User: The target is catechol 2,3-dioxygenase from Bacillales: MIDLERLNHLTVATRNLDEAKHFYSEVLRFKELARPPFKSKGVWYDLGEQQLHVVENPYSETLRANGINSLEGHFSIWVKSYGKTLQWLEEAGIEYEAEPDSAAGFSQIYILDRDNNVIEFAAQSKN

The starting antibody Fv is: VH: QVQLVQSGAEVKKPGASVKVSCKAFGYNLTKRAIHWVRQAPGQGLEWVGWINPKSGRTNYAQKFQGRVTMTRDTSISTAYMELSRLRSDDTAVYYCARYDFYVTGLDIWGQGTMVTVSS VL: DIQMTQSPSSVSASVGDRVTIACRASESIGKRLNWYQQRPGKAPQLLIYAAYRLHSGVPSRFSGSGSGTDFTLTINSLQPEDFATYYCQQYAKPPWTFGGGTKLEIK

The predicted pose of the binder on its target:
């Protein structure tokens, strides 16, 4: 039997690493981590106890053409405040879809990176 | 083809109001913020404010707070800027511009609307 | 408010010349700076974002550099279509202030 411990990291593909770094580092202000000198091009970000890995692979079959859709494969990051996150996205001019009263019992905000990877911000309350 | 098309030139007297329209073509207006920027004759660019067309939320430069109102009608893909209590130093070309958050910049500009305030 | 100071206010140059335009912020803005080009009688166009990133379709003779408070726009081998006014703009915090502009004129 597989004896799970915890999530280690998430990986998403990008068509252009420089453009992805602009979005994740400068627009979302995620903290970059030191990345080992792999042959592949990529960048790592701190998500607290886990990491986000972004790998340049313009031919990835996981790259999609469609808009924000919570039924697509995605990842979710806990945020401390729904209201502050929403306000920040509004002030940054970032397109989002929000569900303050999800049936799952927490609030959700969905965005796309530049490669249409779906990102969810989840909050324990809609404050 | 993505573009913003603005309403025509306006001549106003001091104390009046003006409402400039900005119609979006080739994209969904609600997906990107609209900024308004003005340029007095022979002068530089001055930021007036932005509107998020999805939510209607706005942010105005302090200089215009209380005189400017930005709105939108998403059913006709149009953003608006209204400036009240006009004075002669409001004479300028008023631009709407789309903010693209992926490049953190104003990537598409309207052609501009000349507003002349004179008695 | 963050003040943006451009220099020089104007510069005369010839086709083929190399020109450098400066922009200074009154406080640190990191790399949160854009450059716009405005040709006579036209709306501005986005040229460079994030201090150094060329917008789609911008020729490689344009380059941007700087961080913190001091930024430069460089145009190598000027072309006739480059004679325009150039504006920097900060996007670190509202209001999104512009520099005063630098007019690039044919000598």

How does it sit on the target?

Reply: Every structure and binding effect here is computed, not measured. Numbering runs sequentially along each chain.

Heavy-chain CDR-H3 lies against target H22, F23, G93 to E95 and L112 to R114. CDR-H1 forms salt bridges with target E95, while CDR-H2 gathers around target E90 and reaches Y96 and E97. The light chain meets target D18, H22 and E26, with light-chain R32 near the like-charged target R29. This design is the first template, the best so far against which a variant is compared.

User: Consider heavy-chain R57K/F101V. The arginine rests on target Q87 and E90, the phenylalanine on target F23, G93, I94 and E95. Does the pair raise, lower, or preserve binding?

Reply: It lowers predicted binding sharply. No reliable pose emerges, so contacts cannot explain the loss or assign it to either substitution.

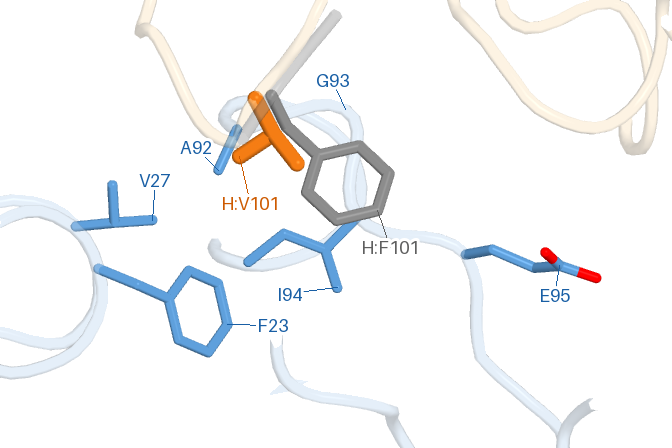
Heavy-chain F101V near target F23 and G93 to E95, with the old side chain gray, the new one orange and target residues blue. Throughout, dashed lines are the polar contacts of just the one model drawn; the description keeps to bonds found in a majority of the models.

User: Would heavy-chain F101P alone, replacing that same ring, make the binder better?

Reply: Probably, yes, by a large predicted margin, and it becomes the template. Proline touches only target G93 and I94, and heavy-chain Y102 loses a hydrogen bond to the target D113 backbone. Contacts do not explain the gain; proline's restricted backbone may hold CDR-H3 in a suitable shape.

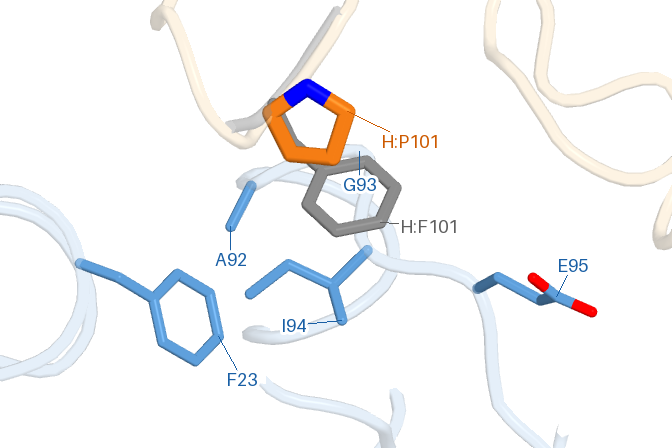
Heavy-chain F101P beside target F23, G93 and I94.

User: That proline meets target G93 and I94, while heavy-chain V103 grazes target H22 and R114. Does heavy-chain P101E/V103L bind more tightly than the template?

Reply: No, it is predicted to bind far less tightly, with no dependable pose. Losing proline's rigidity or placing a charge near target E95 could be costly, though the leucine may contribute.

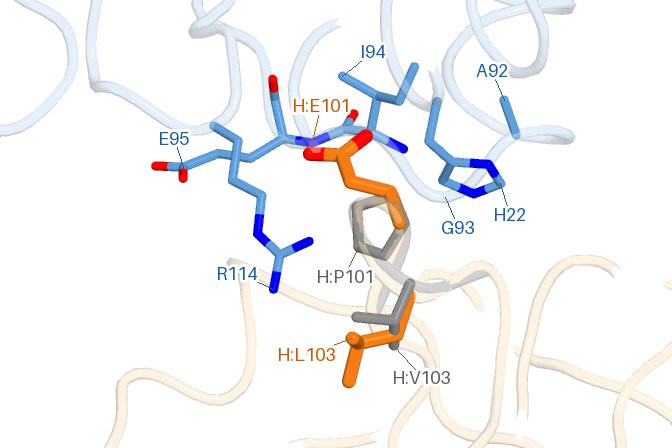
Heavy-chain P101E/V103L laid onto the template's pose, near target H22, G93, I94 and R114.

User: Consider heavy-chain K31R with light-chain G30E, each in its chain's first CDR. The lysine lies against target E95; the glycine has no stable contact. What happens to binding?

Reply: Predicted binding rises, and both substitutions enter the template. The arginine keeps the packing and forms a salt bridge with target E95. The glutamate pairs with target R29, possibly offsetting repulsion from light-chain R32. Either charge pair could account for the gain.

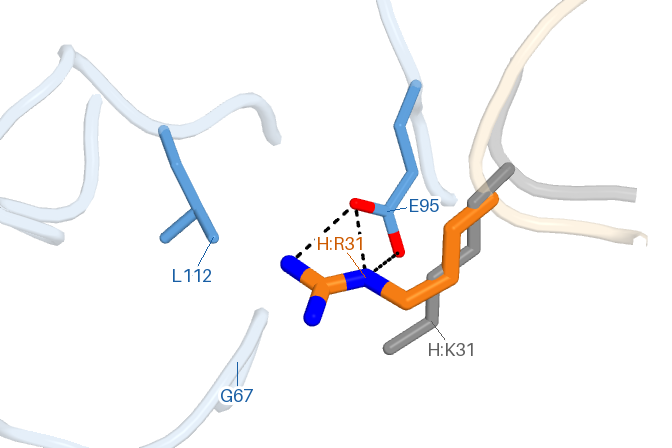
Heavy-chain K31R with target G67, E95 and L112.

User: Would heavy-chain P101Y with light-chain E30D improve the binder? They replace the proline on target G93 and I94 and the glutamate paired with target R29.

Reply: Probably not; it looks far worse. Tyrosine adds contact with target F23 and E95, while heavy-chain Y102 regains its hydrogen bond to target D113 but loses one to R114. Aspartate loses the salt bridge, perhaps because it is too short. Broader aromatic packing does not appear to compensate.

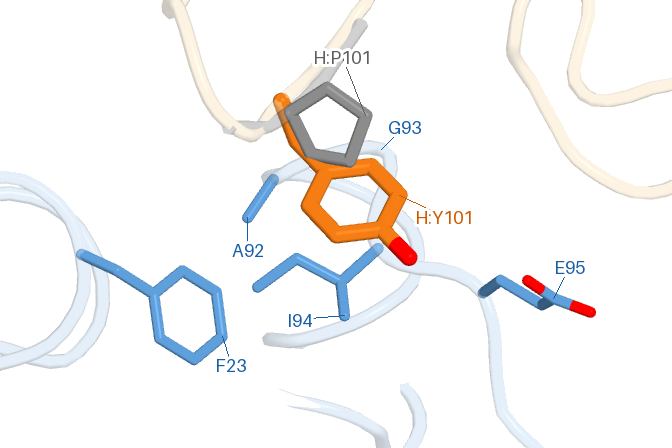
Heavy-chain P101Y against target F23 and G93 to E95.

User: Light-chain E30 pairs with target R29, and light-chain Y49, in the framework, touches target H22 and hydrogen-bonds to R114. Does light-chain E30N/Y49W bind more tightly than the template?

Reply: No, much less tightly in the prediction. Neutral asparagine has no lasting contact, and tryptophan lies on target E19 and H22 without the hydrogen bond. Light-chain R32 gains a salt bridge to target E26, but heavy-chain R32 loses its own to target E95, and heavy-chain Y102 its bond to target R114. The larger ring may shift the interface.

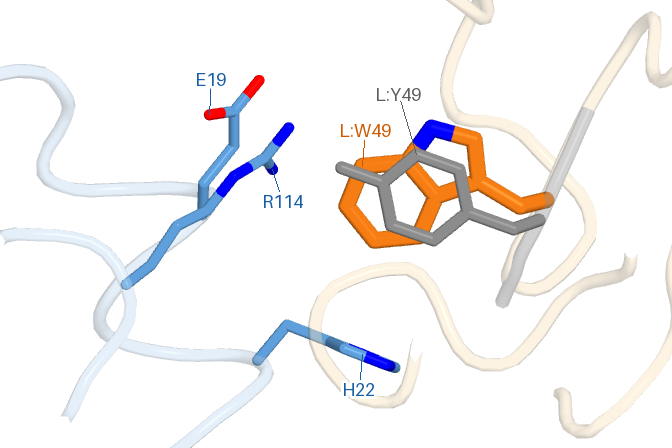
Light-chain Y49W near target E19, H22 and R114.

User: Consider heavy-chain Y102S. This tyrosine nestles against target F23, L112, D113 and R114, hydrogen-bonding to the L112 backbone and, through its own backbone, to R114. Does binding rise, fall, or hold?

Reply: It is predicted to fall steeply, and no trustworthy pose remains. This lone substitution suggests that the tyrosine is an anchor, filling space that serine cannot.

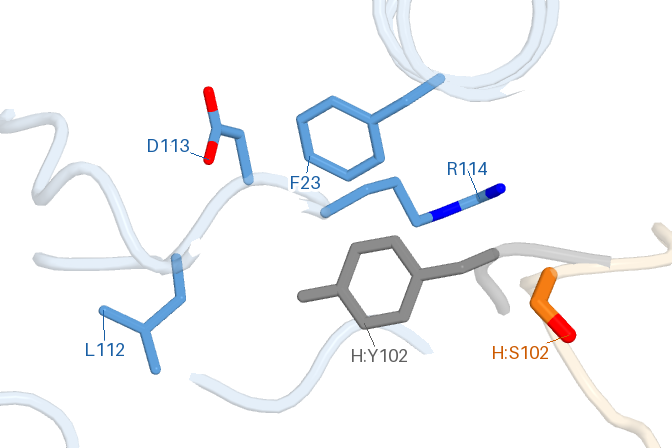
Heavy-chain Y102S with target F23 and L112 to R114.

User: Heavy-chain A33 in CDR-H1 has no steady partner, and heavy-chain R57 in CDR-H2 rests on target E90. Would A33Q/R57K make the binder better?

Reply: Probably, yes, and the pair joins the template. Glutamine hydrogen-bonds to the target E90 backbone and touches G93, while lysine stays against E90. The glutamine's longer, polar reach is a plausible reason, although neither substitution is assessed alone.

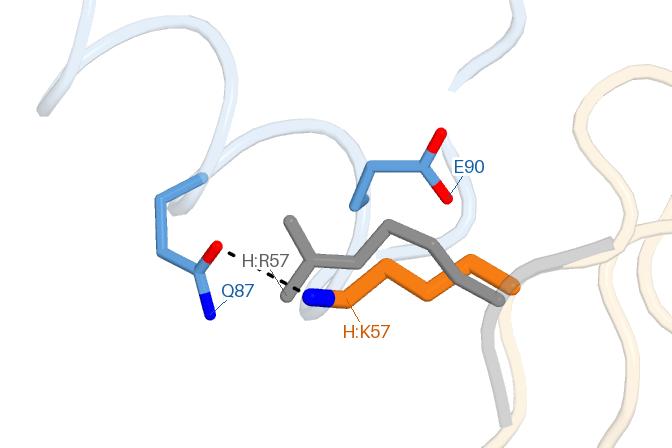
Heavy-chain R57K beside target Q87 and E90.

User: Does heavy-chain V103A with light-chain E30H bind more tightly than this template? The valine skims target H22 and R114; the glutamate pairs with target R29.

Reply: No, it is expected to bind less tightly. Alanine skims the same residues, but histidine makes no stable contact. The missing salt bridge seems the likelier cause.

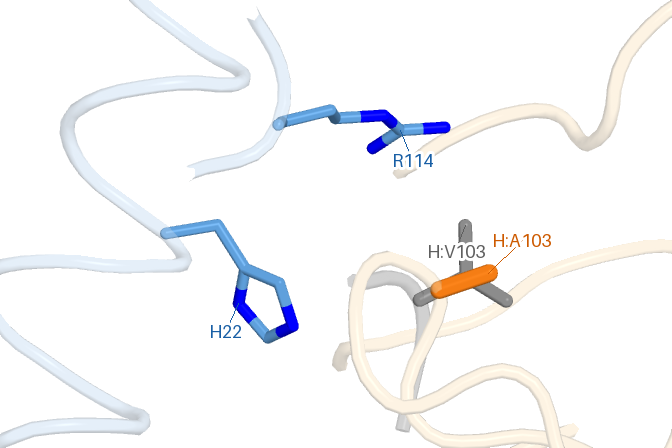
Heavy-chain V103A near target H22 and R114.

User: Consider light-chain Y49L/R53Y. Both original residues lean on target H22, and the CDR-L2 arginine also hydrogen-bonds to the target D18 backbone. Is binding raised, lowered, or preserved?

Reply: Lowered, according to the prediction. Leucine still meets target H22, but the new tyrosine finds no steady partner, and heavy-chain Y102 loses its bond to target R114. Giving up arginine's hold on this helix may explain the decline.

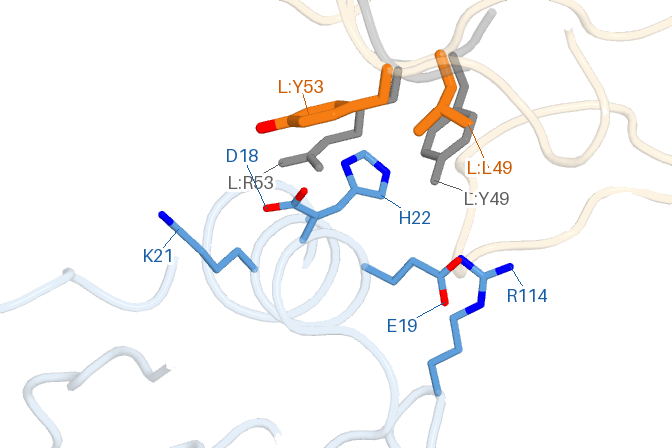
Light-chain Y49L/R53Y near target D18, H22 and R114.

User: Would heavy-chain P101Y/Y102W make a better binder? The proline covers target G93 and I94; the tyrosine meets target F23 and L112 to R114.

Reply: Probably not; it looks worse. The new tyrosine spreads onto target F23 and E95. Tryptophan still touches target F23, D113 and R114, but loses L112 and the hydrogen bonds. Loop shape and polar fit may matter more here than ring area.

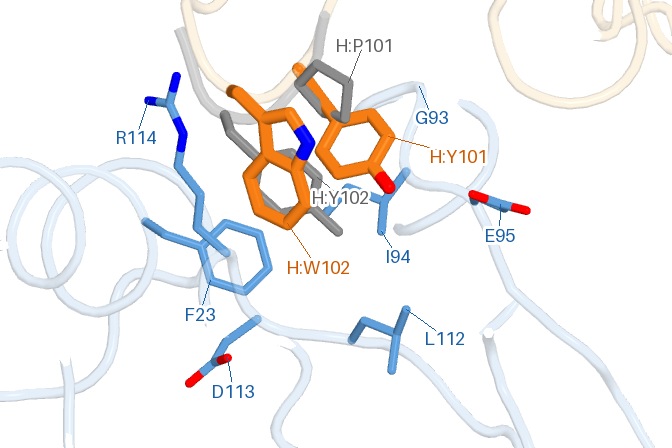
Heavy-chain P101Y/Y102W with target F23, G93 to E95 and L112 to R114.

User: Does heavy-chain Y102F with light-chain R53S bind more tightly than the template? The tyrosine hydrogen-bonds to target L112 and R114, and the arginine holds target D18 and H22.

Reply: No, modelled binding is weaker. Phenylalanine preserves the packing without the hydrogen bonds, and serine has no persistent contact. The tyrosine hydroxyl probably helps, but its loss cannot be separated from the arginine's.

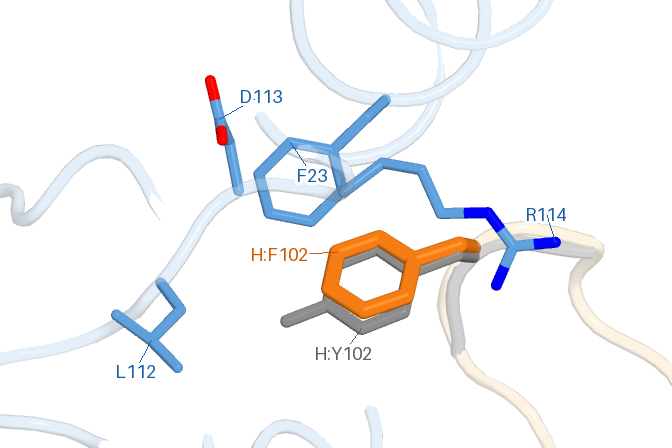
Heavy-chain Y102F against target F23 and L112 to R114.

User: Consider heavy-chain N52D with light-chain Y91W. The asparagine touches and hydrogen-bonds to target E90; the CDR-L3 tyrosine only brushes target H22. Which way does binding go?

Reply: Predicted binding drops. Tryptophan settles against target H22, but aspartate hardly meets target E90. That glutamate also loses its contacts with heavy-chain W50 and S55, though it gains a salt bridge with heavy-chain K57. Replacing a hydrogen-bond donor with an acid probably repels it.

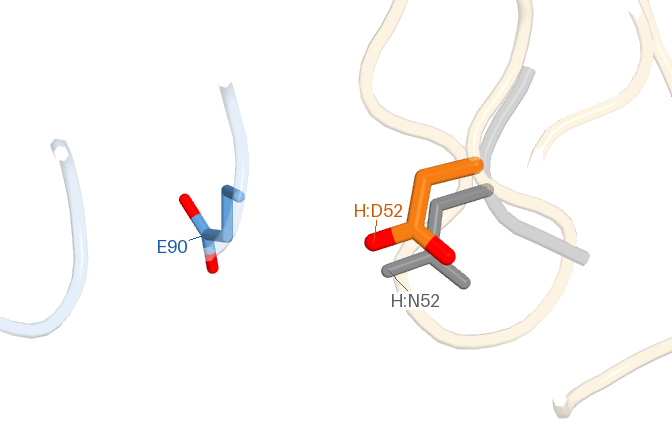
Heavy-chain N52D beside target E90.

User: Heavy-chain W50 lies against target E90, and heavy-chain Y99 against target G93. Would W50N/Y99I improve the binder?

Reply: Probably not; it looks much worse. Asparagine loses contact, and isoleucine scarcely reaches target G93. Heavy-chain D100 gains a salt bridge with target R114, but heavy-chain R32 loses its pairing with target E95 and sits near that same positive R114. The two rings may brace the surrounding polar contacts.

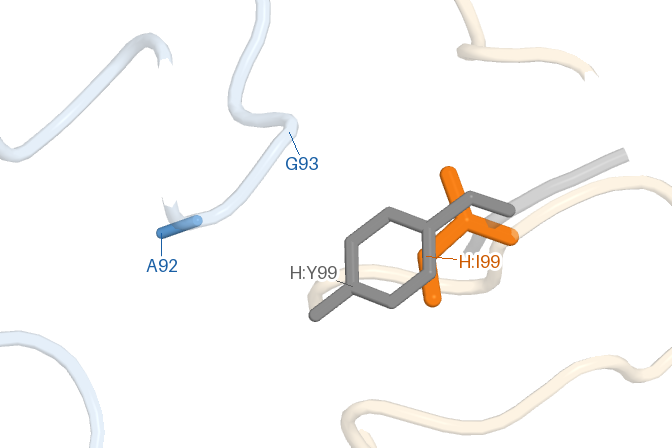
Heavy-chain Y99I near target A92 and G93.

User: Which design is best overall?

Reply: The template carrying heavy-chain K31R/A33Q/R57K/F101P and light-chain G30E. It is predicted to bind far better than the start, with a confidently modelled interface.

Its sequence is: VH: QVQLVQSGAEVKKPGASVKVSCKAFGYNLTRRQIHWVRQAPGQGLEWVGWINPKSGKTNYAQKFQGRVTMTRDTSISTAYMELSRLRSDDTAVYYCARYDPYVTGLDIWGQGTMVTVSS VL: DIQMTQSPSSVSASVGDRVTIACRASESIEKRLNWYQQRPGKAPQLLIYAAYRLHSGVPSRFSGSGSGTDFTLTINSLQPEDFATYYCQQYAKPPWTFGGGTKLEIK

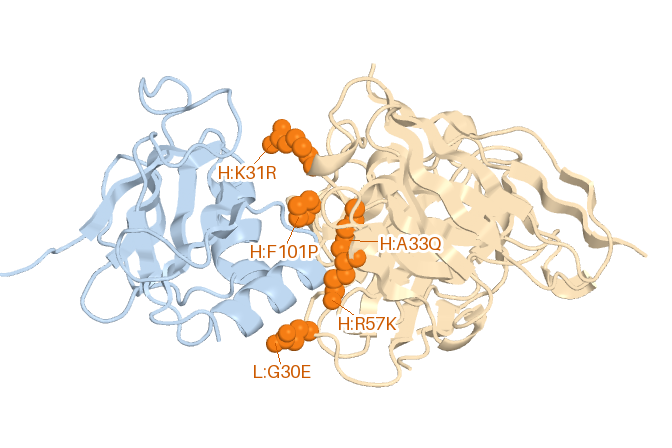
The whole final complex, target pale blue and binder pale orange, with side chains that differ from the start as orange spheres.

User: What does this target want from a binder?

Reply: In CDR-H3, the predictions favor a rigid heavy-chain P101 over target G93 and I94, and heavy-chain Y102, whose ring and hydroxyl suit target F23 and L112 to R114. Around target E90 and G93, they favor the aromatic heavy-chain W50 and Y99 alongside the neutral hydrogen-bond donors Q33, N52 and S55. Complementary charges complete the interface: heavy-chain R31 and R32 at target E95, heavy-chain K54 at target E97, and light-chain E30 at target R29. Light-chain Y49 and R53 and heavy-chain T104 hold the helix bearing target H22.

The predictions disfavor replacing heavy-chain P101 or Y102, shortening or neutralizing light-chain E30, removing light-chain R53, placing an acid beside target E90, and trading hydrogen bonds for bulk. Only the preferences at heavy-chain 101 and 102 rest on single substitutions; the others are inferred from paired changes or modelled contacts.